The target was a rubredoxin, a member of a family of small proteins that hold a metal ion through cysteines. The site approached by the antibody Fv comprised the target's C-terminal helix and a neighbouring hydrophobic patch bordered by loops.

Target sequence: MTELNFQCKKCGREFDCEVGKISFPIEEDRPRFEKDIACPRCGILSMDEVWLTELGQTQLGAVFMSAE

Starting antibody: VH: QVQLVESGGGVVRPGRSLRLSCAASGFTSSSYRSNWVRQAPGKGLEWVAYINHKGNRKYYRDSVKGRFTISRDDSKNTLYLQMNSLRTEDTAVYYCARLYIEVDEETKKVEFKYVWGLGTTVTVSS VL: DIVMTQSPLSLSVTPGEPASISCRSSQSLLLKGWVNFLDWYLQKPGHSPQLLIYLASKRASGVPDRFSGSGSGTEYTLKISRVEAEDVGVYYCMQTRQFPYTFGQGTKLEIK

In silico complex, binder last:
């Protein structure tokens, strides 16, 4: 179970979200999350409605390197 | 703090074997990934091999595949590089490097920490 | 293999002046639009390499804040806001996006 730190593009809130298993399908432009991204204020967000914070980027980088 | 010390380098003729060791001390984390990186005299850095934290995934640069084997012995906190069928182009200083990914559970801060050894010299000449 | 190309290969800087080093990759180092797998190292004369920057822009622990990294995709920059005598050595970029991991050819920084 993996938690990532996001920033919501709609409200600007930084939040932690448990996304479950993360995979990196070769033919897709984005990582695949087992669970939806949900902002505490705005609800479910698409990938285009969030940024990863600097912490979130480091967390995702660590997940990718662990899968190698 | 973690310290890495390589050993096992030397001068050998082509076709012979050497086994490099990289011993760690001051270790505070059990989860790390390891690389061997080499540097020929007067040249830049060149990645050689990788082994993951579990030891079940290994990768090699093409020029050493089938000749070099990376391994780890966690009971001795030691990384190895078995180098067979050595060639003159394998002449280099060999470094071990460990990547530790540390997570502070209270702050969620994540840091990448790379620790490099001092290097051991391998010279392959006729 | 991903080819890493550094520019310049040699740089002579007056103490206190800024320095900038570029690194280009033959393929994108950006993982799925979010994470750039590009590290910067300094190898001081007679020493092992030391990490300066990881994931393109993250400063390693203990590295002075005069060092900064930027860039994305295929182009990356290391900047030193004010060069000091201790910054002398060879700078390498390295990609860890995919195996085999590869380094740039190095940039030698000297004090003028």
């Amino acid at each position: 179970m993996t938690e990532l730190n996001f920033q919501c593009k709609k409200c600007g809130r930084e939040f932690d979200c448990e996304v479950g298993k993360i995979s990196f399908p070769i033919e897709e432009d984005r990582p695949r999350f087992e669970k939806d991204i949900a902002c505490p204020r705005c609800g479910i967000l698409s990938m285009d409605e969030v940024w990863l914070t600097e912490l979130g980027q480091t967390q995702l980088g660590a997940v990718f390197m662990s899968a190698e | 703090q973690v310290q890495l010390v390589e050993s096992g380098g030397g001068v050998v003729r082509p076709g012979r074997s050497l086994r490099l060791s990289c011993a760690a001390s001051g270790f505070t984390s059990s989860s790390y990934r390891s690389n061997w990186v080499r540097q020929a005299p007067g040249k830049g850095l060149e990645w050689v091999a990788y082994i993951n934290h579990k030891g079940n995934r290994k990768y090699y640069r093409d020029s050493v595949k089938g000749r070099f084997t990376i391994s780890r012995d966690d009971s001795k906190n030691t990384l190895y590089l078995q180098m067979n069928s050595l060639r003159t182009e394998d002449t280099a200083v060999y470094y071990c490097a460990r990547l530790y990914i540390e997570v502070d559970e209270e702050t969620k801060k994540v840091e990448f920490k790379y620790v490099w050894g001092l290097g051991t010299t391998v010279t392959v000449s006729s | 293999d991903i080819v890493m190309t550094q520019s310049p290969l040699s740089l002579s800087v007056t103490p206190g002046e800024p320095a900038s080093i570029s690194c280009r990759s033959s393929q994108s180092l950006l993982l799925k639009g979010w994470v750039n797998f590009l590290d910067w190292y300094l190898q001081k004369p007679g020493h092992s390499p030391q990490l300066l920057i990881y994931l393109a822009s993250k400063r390693a622990s203990g590295v002075p804040d005069r060092f900064s990294g930027s860039g994305s995709g295929t182009e990356y920059t290391l900047k030193i806001s004010r060069v000091e005598a201790e910054d002398v050595g060879v700078y390498y970029c390295m990609q860890t996006r995919q195996f085999p991991y590869t380094f740039g050819q190095g940039t030698k920084l000297e004090i003028k």

HC and LC mark the antibody's heavy and light chains, each numbered sequentially. All structures and binding effects described here, however plausible, were computed and not measured.

In the starting model, HC Arg33, Leu99, Ile101, Val110 and Phe112 lay along the helix, as did LC Val35 and Phe37. LC Trp34, in CDR-L1, reached the adjacent patch.

## Mutant 1: LC 31, 55 and 99

For LC leucine 31 to tyrosine, leucine 55 to alanine and phenylalanine 99 to tyrosine, the model indicated greatly impaired binding. The leucines had rested against target Phe24 and Thr58, respectively, while the phenylalanine grazed target Glu68. No reliable complex emerged, so crowding near Phe24 and lost packing on Thr58 remained only possible causes.

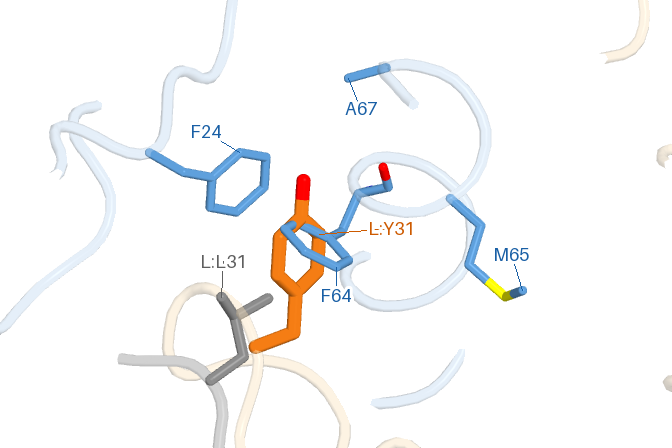
LC leucine 31 to tyrosine is overlaid on the earlier pose, with the old side chain gray, the new one orange, and target Phe24, Phe64 and Met65 blue. These views use one predicted model apiece and draw its polar contacts as dashes; the text goes by what most predictions agree on, which may be fewer bonds.

## Mutant 2: HC 112, LC 35 and 54

Much weaker binding was computed for HC phenylalanine 112 to tryptophan with LC valine 35 to tryptophan and LC tyrosine 54 to leucine. The phenylalanine had covered target Thr58, Ala62 and Met65, and the valine Gln57 and Leu60, while the tyrosine was peripheral. Two bulky tryptophans may not have fitted against the helix, though the mutant's placement was too uncertain to tell.

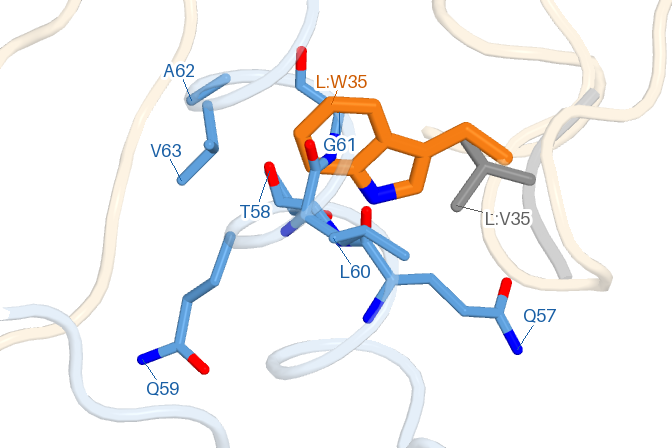
LC valine 35 to tryptophan is overlaid on the earlier pose beside target Gln57 through Val63.

## Mutant 3: LC 34, 55 and 58

Upon changing LC tryptophan 34 to histidine, leucine 55 to serine and lysine 58 to arginine, the complex was predicted to form far less readily. The tryptophan had nestled among target Pro31, Phe33, Met47, Val50, Leu52 and Leu60, while the leucine met Thr58 and the lysine hydrogen-bonded to Gln57. A smaller, polar histidine probably covered that greasy patch poorly, but there was no dependable structure to check.

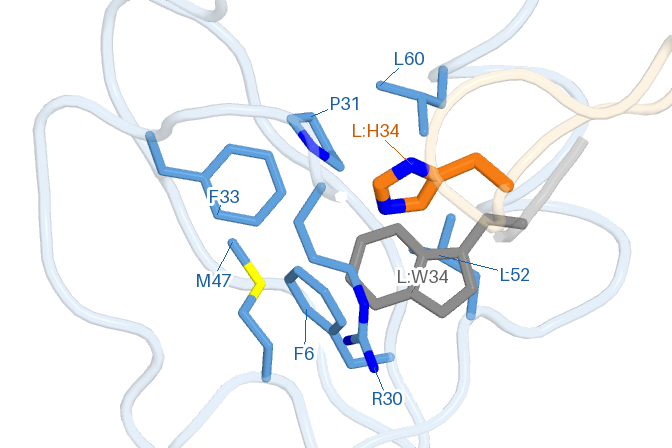
LC tryptophan 34 to histidine is overlaid on the earlier pose near target Pro31, Phe33, Met47, Leu52 and Leu60.

## Mutant 4: HC 56

Modelled with the target, the HC asparagine 56 to serine mutant seemed a much weaker binder. The asparagine had made no lasting contact with the target, yet the mutant found no settled position. The contacts did not explain this.

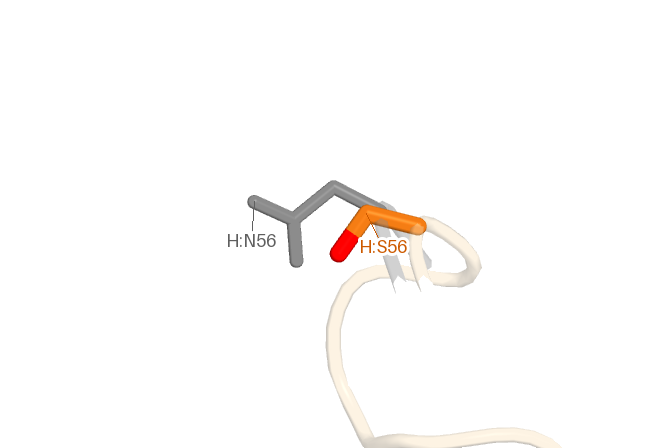
HC asparagine 56 to serine is shown with no target residue near enough to draw.

## Mutant 5: LC 34, 35 and 97

The model's output for LC tryptophan 34 to tyrosine, valine 35 to histidine and arginine 97 to tryptophan was severely impaired binding. The first two positions had shared target Leu60, whereas the arginine only brushed target Phe64. The new arrangement was unresolved, but two more polar side chains plausibly suited the hydrophobic surface less well.

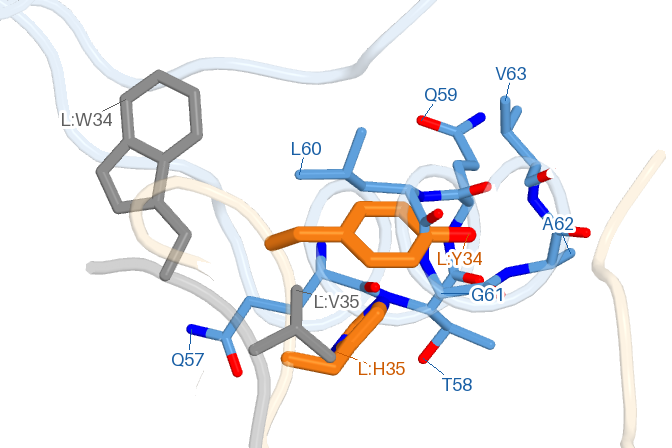
LC tryptophan 34 to tyrosine and valine 35 to histidine are overlaid on the earlier pose beside target Gln57 through Val63.

## Mutant 6: HC 57 and 110, LC 35

Computation gave far weaker binding for HC arginine 57 to valine, HC valine 110 to serine and LC valine 35 to histidine. The arginine had leaned on target Glu68, and the two original valines together covered target Gln57 through Leu60. Losing that nonpolar cover may have hurt, although the new contacts could not be assigned.

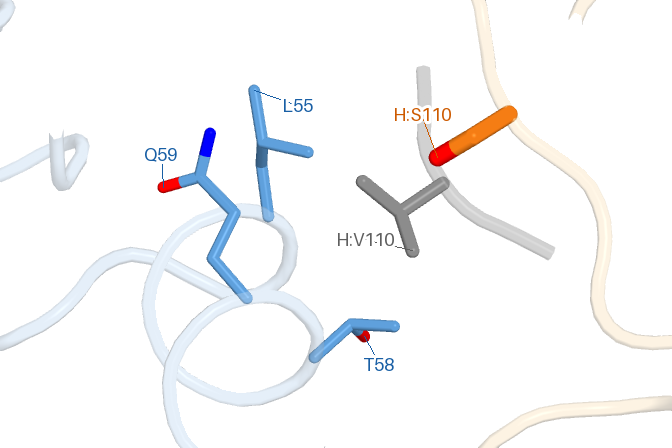
HC valine 110 to serine is overlaid on the earlier pose near target Leu55, Thr58 and Gln59.

## Mutant 7: HC 108

After HC lysine 108 to glycine, the complex was expected to form much less readily. The lysine had made a salt bridge with target Glu3, and the mutant had no well-defined binding mode. Glycine removed the charge and may also have loosened CDR-H3.

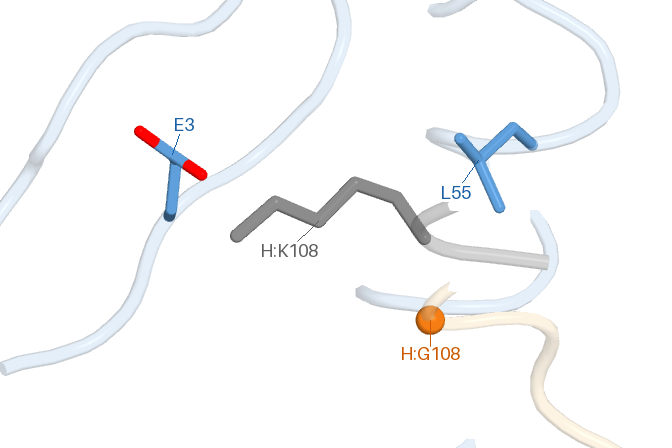
HC lysine 108 to glycine is shown with target Glu3 and Leu55.

## Mutant 8: HC 104 and 108, LC 58

A mutant combining HC aspartate 104 to tyrosine, HC lysine 108 to glycine and LC lysine 58 to asparagine appeared a far weaker binder in the model. The aspartate had no stable target partner, but the lysines had engaged target Glu3 and Gln57. No trustworthy pose was found. Since the glycine alone had been so damaging, little could be learned about its companions.

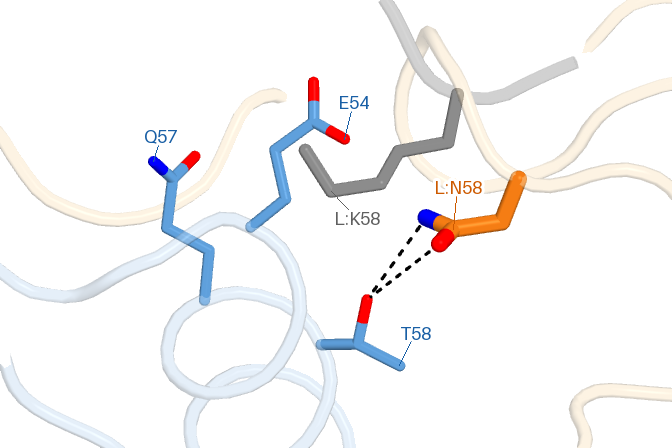
LC lysine 58 to asparagine is shown with target Glu54, Gln57 and Thr58.

## Mutant 9: LC 97

For LC arginine 97 to leucine, the model reported improved binding. Where arginine had only skimmed target Phe64, leucine packed against it, and LC Trp34 gained contact with target Arg30. A compact hydrophobic side chain in CDR-L3 probably matched the aromatic ring better than a long, charged one. This mutant replaced the starting antibody as the working design.

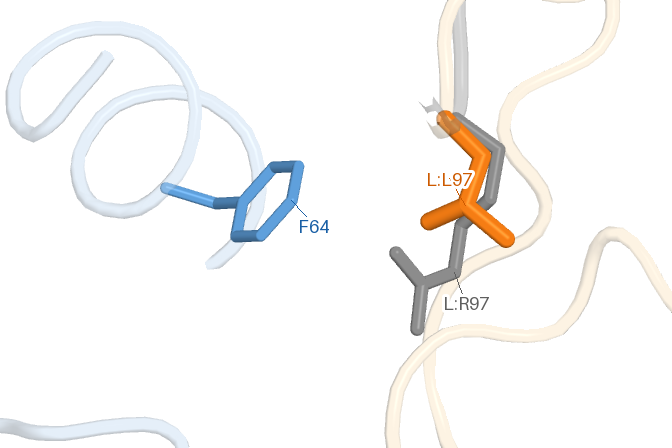
LC arginine 97 to leucine is shown with target Phe64.

## Mutant 10: LC 37

Computed binding for LC phenylalanine 37 to isoleucine was essentially unaltered. The ring had touched target Gly61, Phe64 and Met65, whereas isoleucine kept only Phe64, and LC Trp34 lost target Arg30. An aromatic ring therefore seemed dispensable here, but the working design stayed as it was.

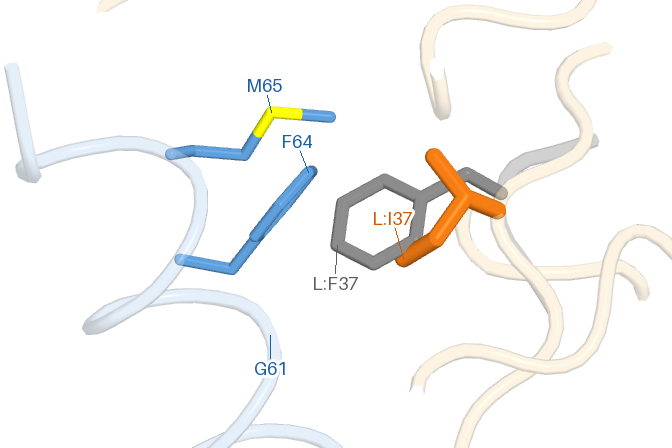
LC phenylalanine 37 to isoleucine is shown with target Gly61, Phe64 and Met65.

## Mutant 11: HC 53, LC 33 and 37

With HC histidine 53 to arginine, LC glycine 33 to lysine and LC phenylalanine 37 to isoleucine, the modelled complex formed more readily. The glycine had scarcely reached target Asp29 and Arg30. Lysine lay against both and formed a salt bridge with Asp29, despite the like charge of Arg30 nearby. LC Ile37 touched target Phe64 and Met65, while HC Arg53 gave up the histidine's faint contact with target Ser66.

The new lysine was a plausible source of the gain, but it was not tested alone. All three substitutions joined LC Leu97 in the working design.

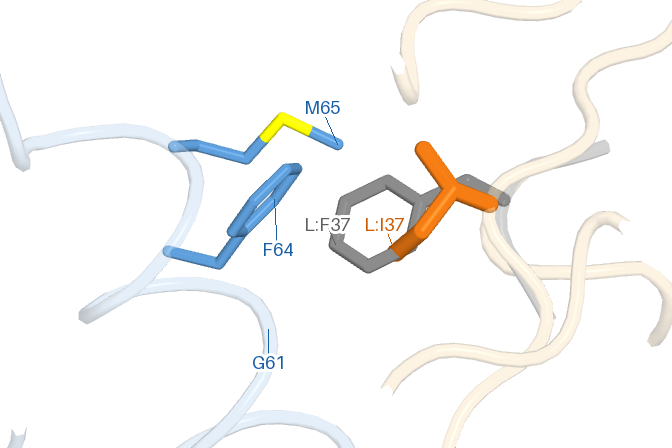
LC phenylalanine 37 to isoleucine is shown in this mutant beside target Gly61, Phe64 and Met65.

## Mutant 12: HC 108 and 112, LC 32

The mutant carrying HC lysine 108 to tyrosine, HC phenylalanine 112 to serine and LC lysine 32 to methionine was modelled as a much weaker binder. In the working design, HC Lys108 paired with target Glu3 and Asp16, and HC Phe112 covered target Gly61, Ala62 and Met65. LC Lys32 hydrogen-bonded to the backbone of target Pro25 and Glu28, which a methionine side chain could not replicate. All three attachments were probably weakened, though no clear pose remained to inspect.

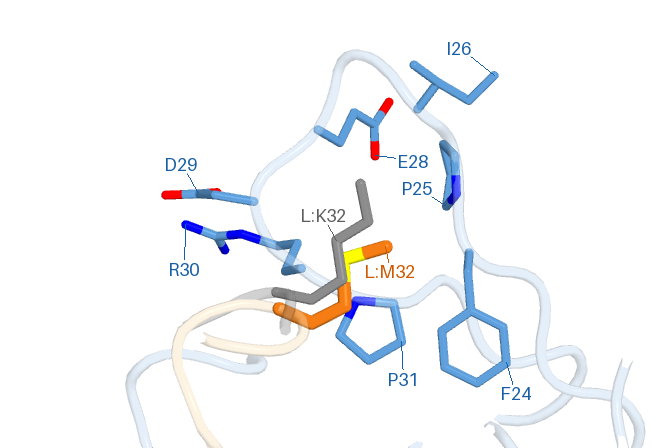
LC lysine 32 to methionine is shown with target Phe24, Pro25, Glu28, Asp29, Arg30 and Pro31.

## Mutant 13: HC 108 and 113, LC 33

Modelling HC lysine 108 to glycine, HC lysine 113 to aspartate and LC lysine 33 to glycine returned impaired binding. The salt bridges to target Glu3, Asp16 and Asp29 disappeared, while HC position 113 had no steady partner before or after. Other HC contacts shifted: Glu102 gained a hydrogen bond to target Ser66, for example, and Leu99 left target Met65. The complex thus survived without HC Lys108 this time, but its new contacts apparently did not repay the losses.

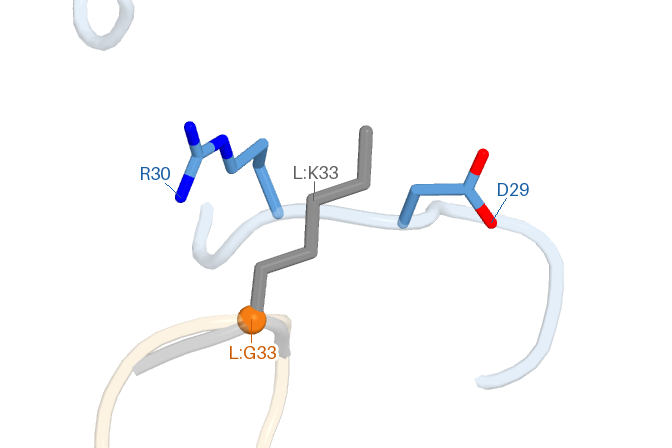
LC lysine 33 to glycine is shown with target Asp29 and Arg30.

## Mutant 14: HC 52 and 112, LC 32

For HC asparagine 52 to aspartate, HC phenylalanine 112 to isoleucine and LC lysine 32 to alanine, computed binding was far weaker. The aspartate put a negative charge near target Glu68, and the isoleucine no longer reached target Gly61. Alanine kept target Arg30 and Pro31 but lost the backbone hydrogen bonds, and neighbouring LC Lys33 lost its packing on that loop. Repulsion and a looser hold may both have contributed.

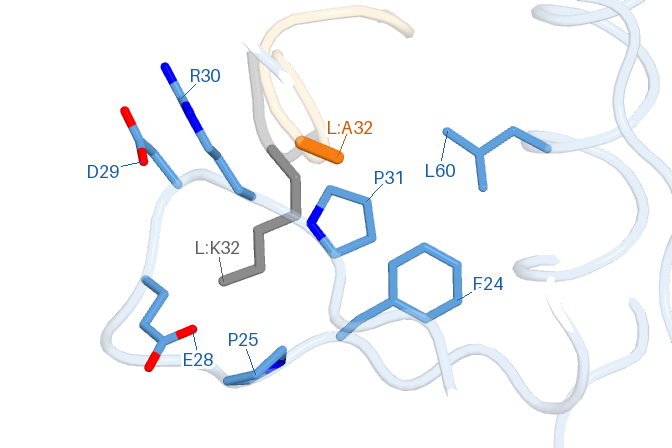
LC lysine 32 to alanine is shown with target Phe24, Pro25 and Glu28 through Pro31.

## Mutant 15: HC 33 and 112, LC 31

Upon changing HC arginine 33 to tyrosine, HC phenylalanine 112 to histidine and LC leucine 31 to tryptophan, the predicted complex formed much less readily. Tyrosine still touched target Met65 but lacked the arginine's hydrogen bond to its backbone. Histidine bonded to the backbone of target Thr58 while abandoning Ala62 and Met65. Tryptophan added target Leu60 to its neighbours, yet the gains apparently could not offset the losses along the helix.

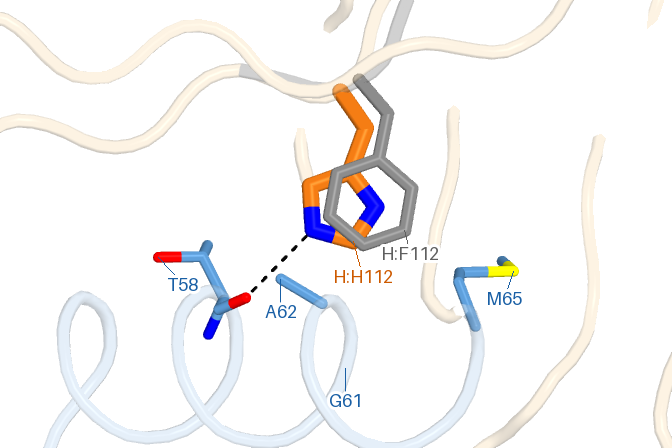
HC phenylalanine 112 to histidine is shown with target Thr58, Gly61, Ala62 and Met65.

## The resulting design

Mutant 11 was the best overall, with far better predicted binding than the start. It carried HC histidine 53 to arginine, together with LC glycine 33 to lysine, phenylalanine 37 to isoleucine and arginine 97 to leucine.

Final antibody: VH: QVQLVESGGGVVRPGRSLRLSCAASGFTSSSYRSNWVRQAPGKGLEWVAYINRKGNRKYYRDSVKGRFTISRDDSKNTLYLQMNSLRTEDTAVYYCARLYIEVDEETKKVEFKYVWGLGTTVTVSS VL: DIVMTQSPLSLSVTPGEPASISCRSSQSLLLKKWVNILDWYLQKPGHSPQLLIYLASKRASGVPDRFSGSGSGTEYTLKISRVEAEDVGVYYCMQTLQFPYTFGQGTKLEIK

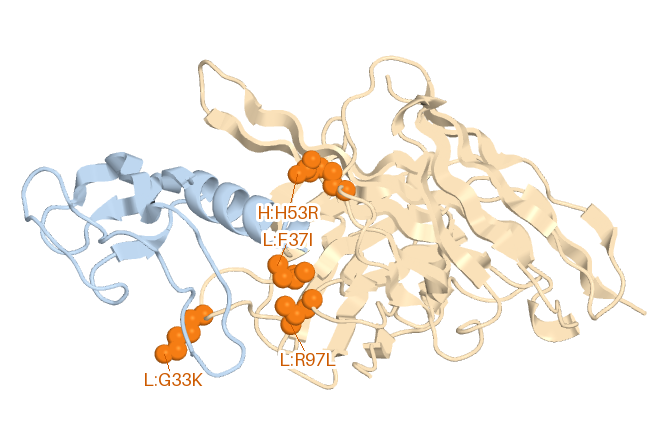
The whole final complex is shown with the target pale blue, the antibody pale orange and the substituted side chains as orange spheres.

The predictions favored hydrophobic cover of the target's helix and adjacent patch: phenylalanine at HC 112 over Ala62 and Met65, valines at HC 110 and LC 35, leucine at LC 97 against Phe64, and tryptophan at LC 34 in the patch. LC 37 accepted either phenylalanine or isoleucine.

Around that core, they favored positively charged side chains with specific partners: HC Lys108 for target Glu3 and Asp16, LC Lys33 for Asp29, LC Lys58 for Glu54 and Gln57, and LC Lys32 and HC Arg33 for the target's backbone. They disfavored removing those residues, placing an acid near target Glu68, or making the core bulkier or more polar. Most of these preferences were inferred from combined substitutions, with LC Leu97 and HC Lys108 having the most direct support. HC Asn56 also appeared worth keeping, for reasons the contacts did not reveal.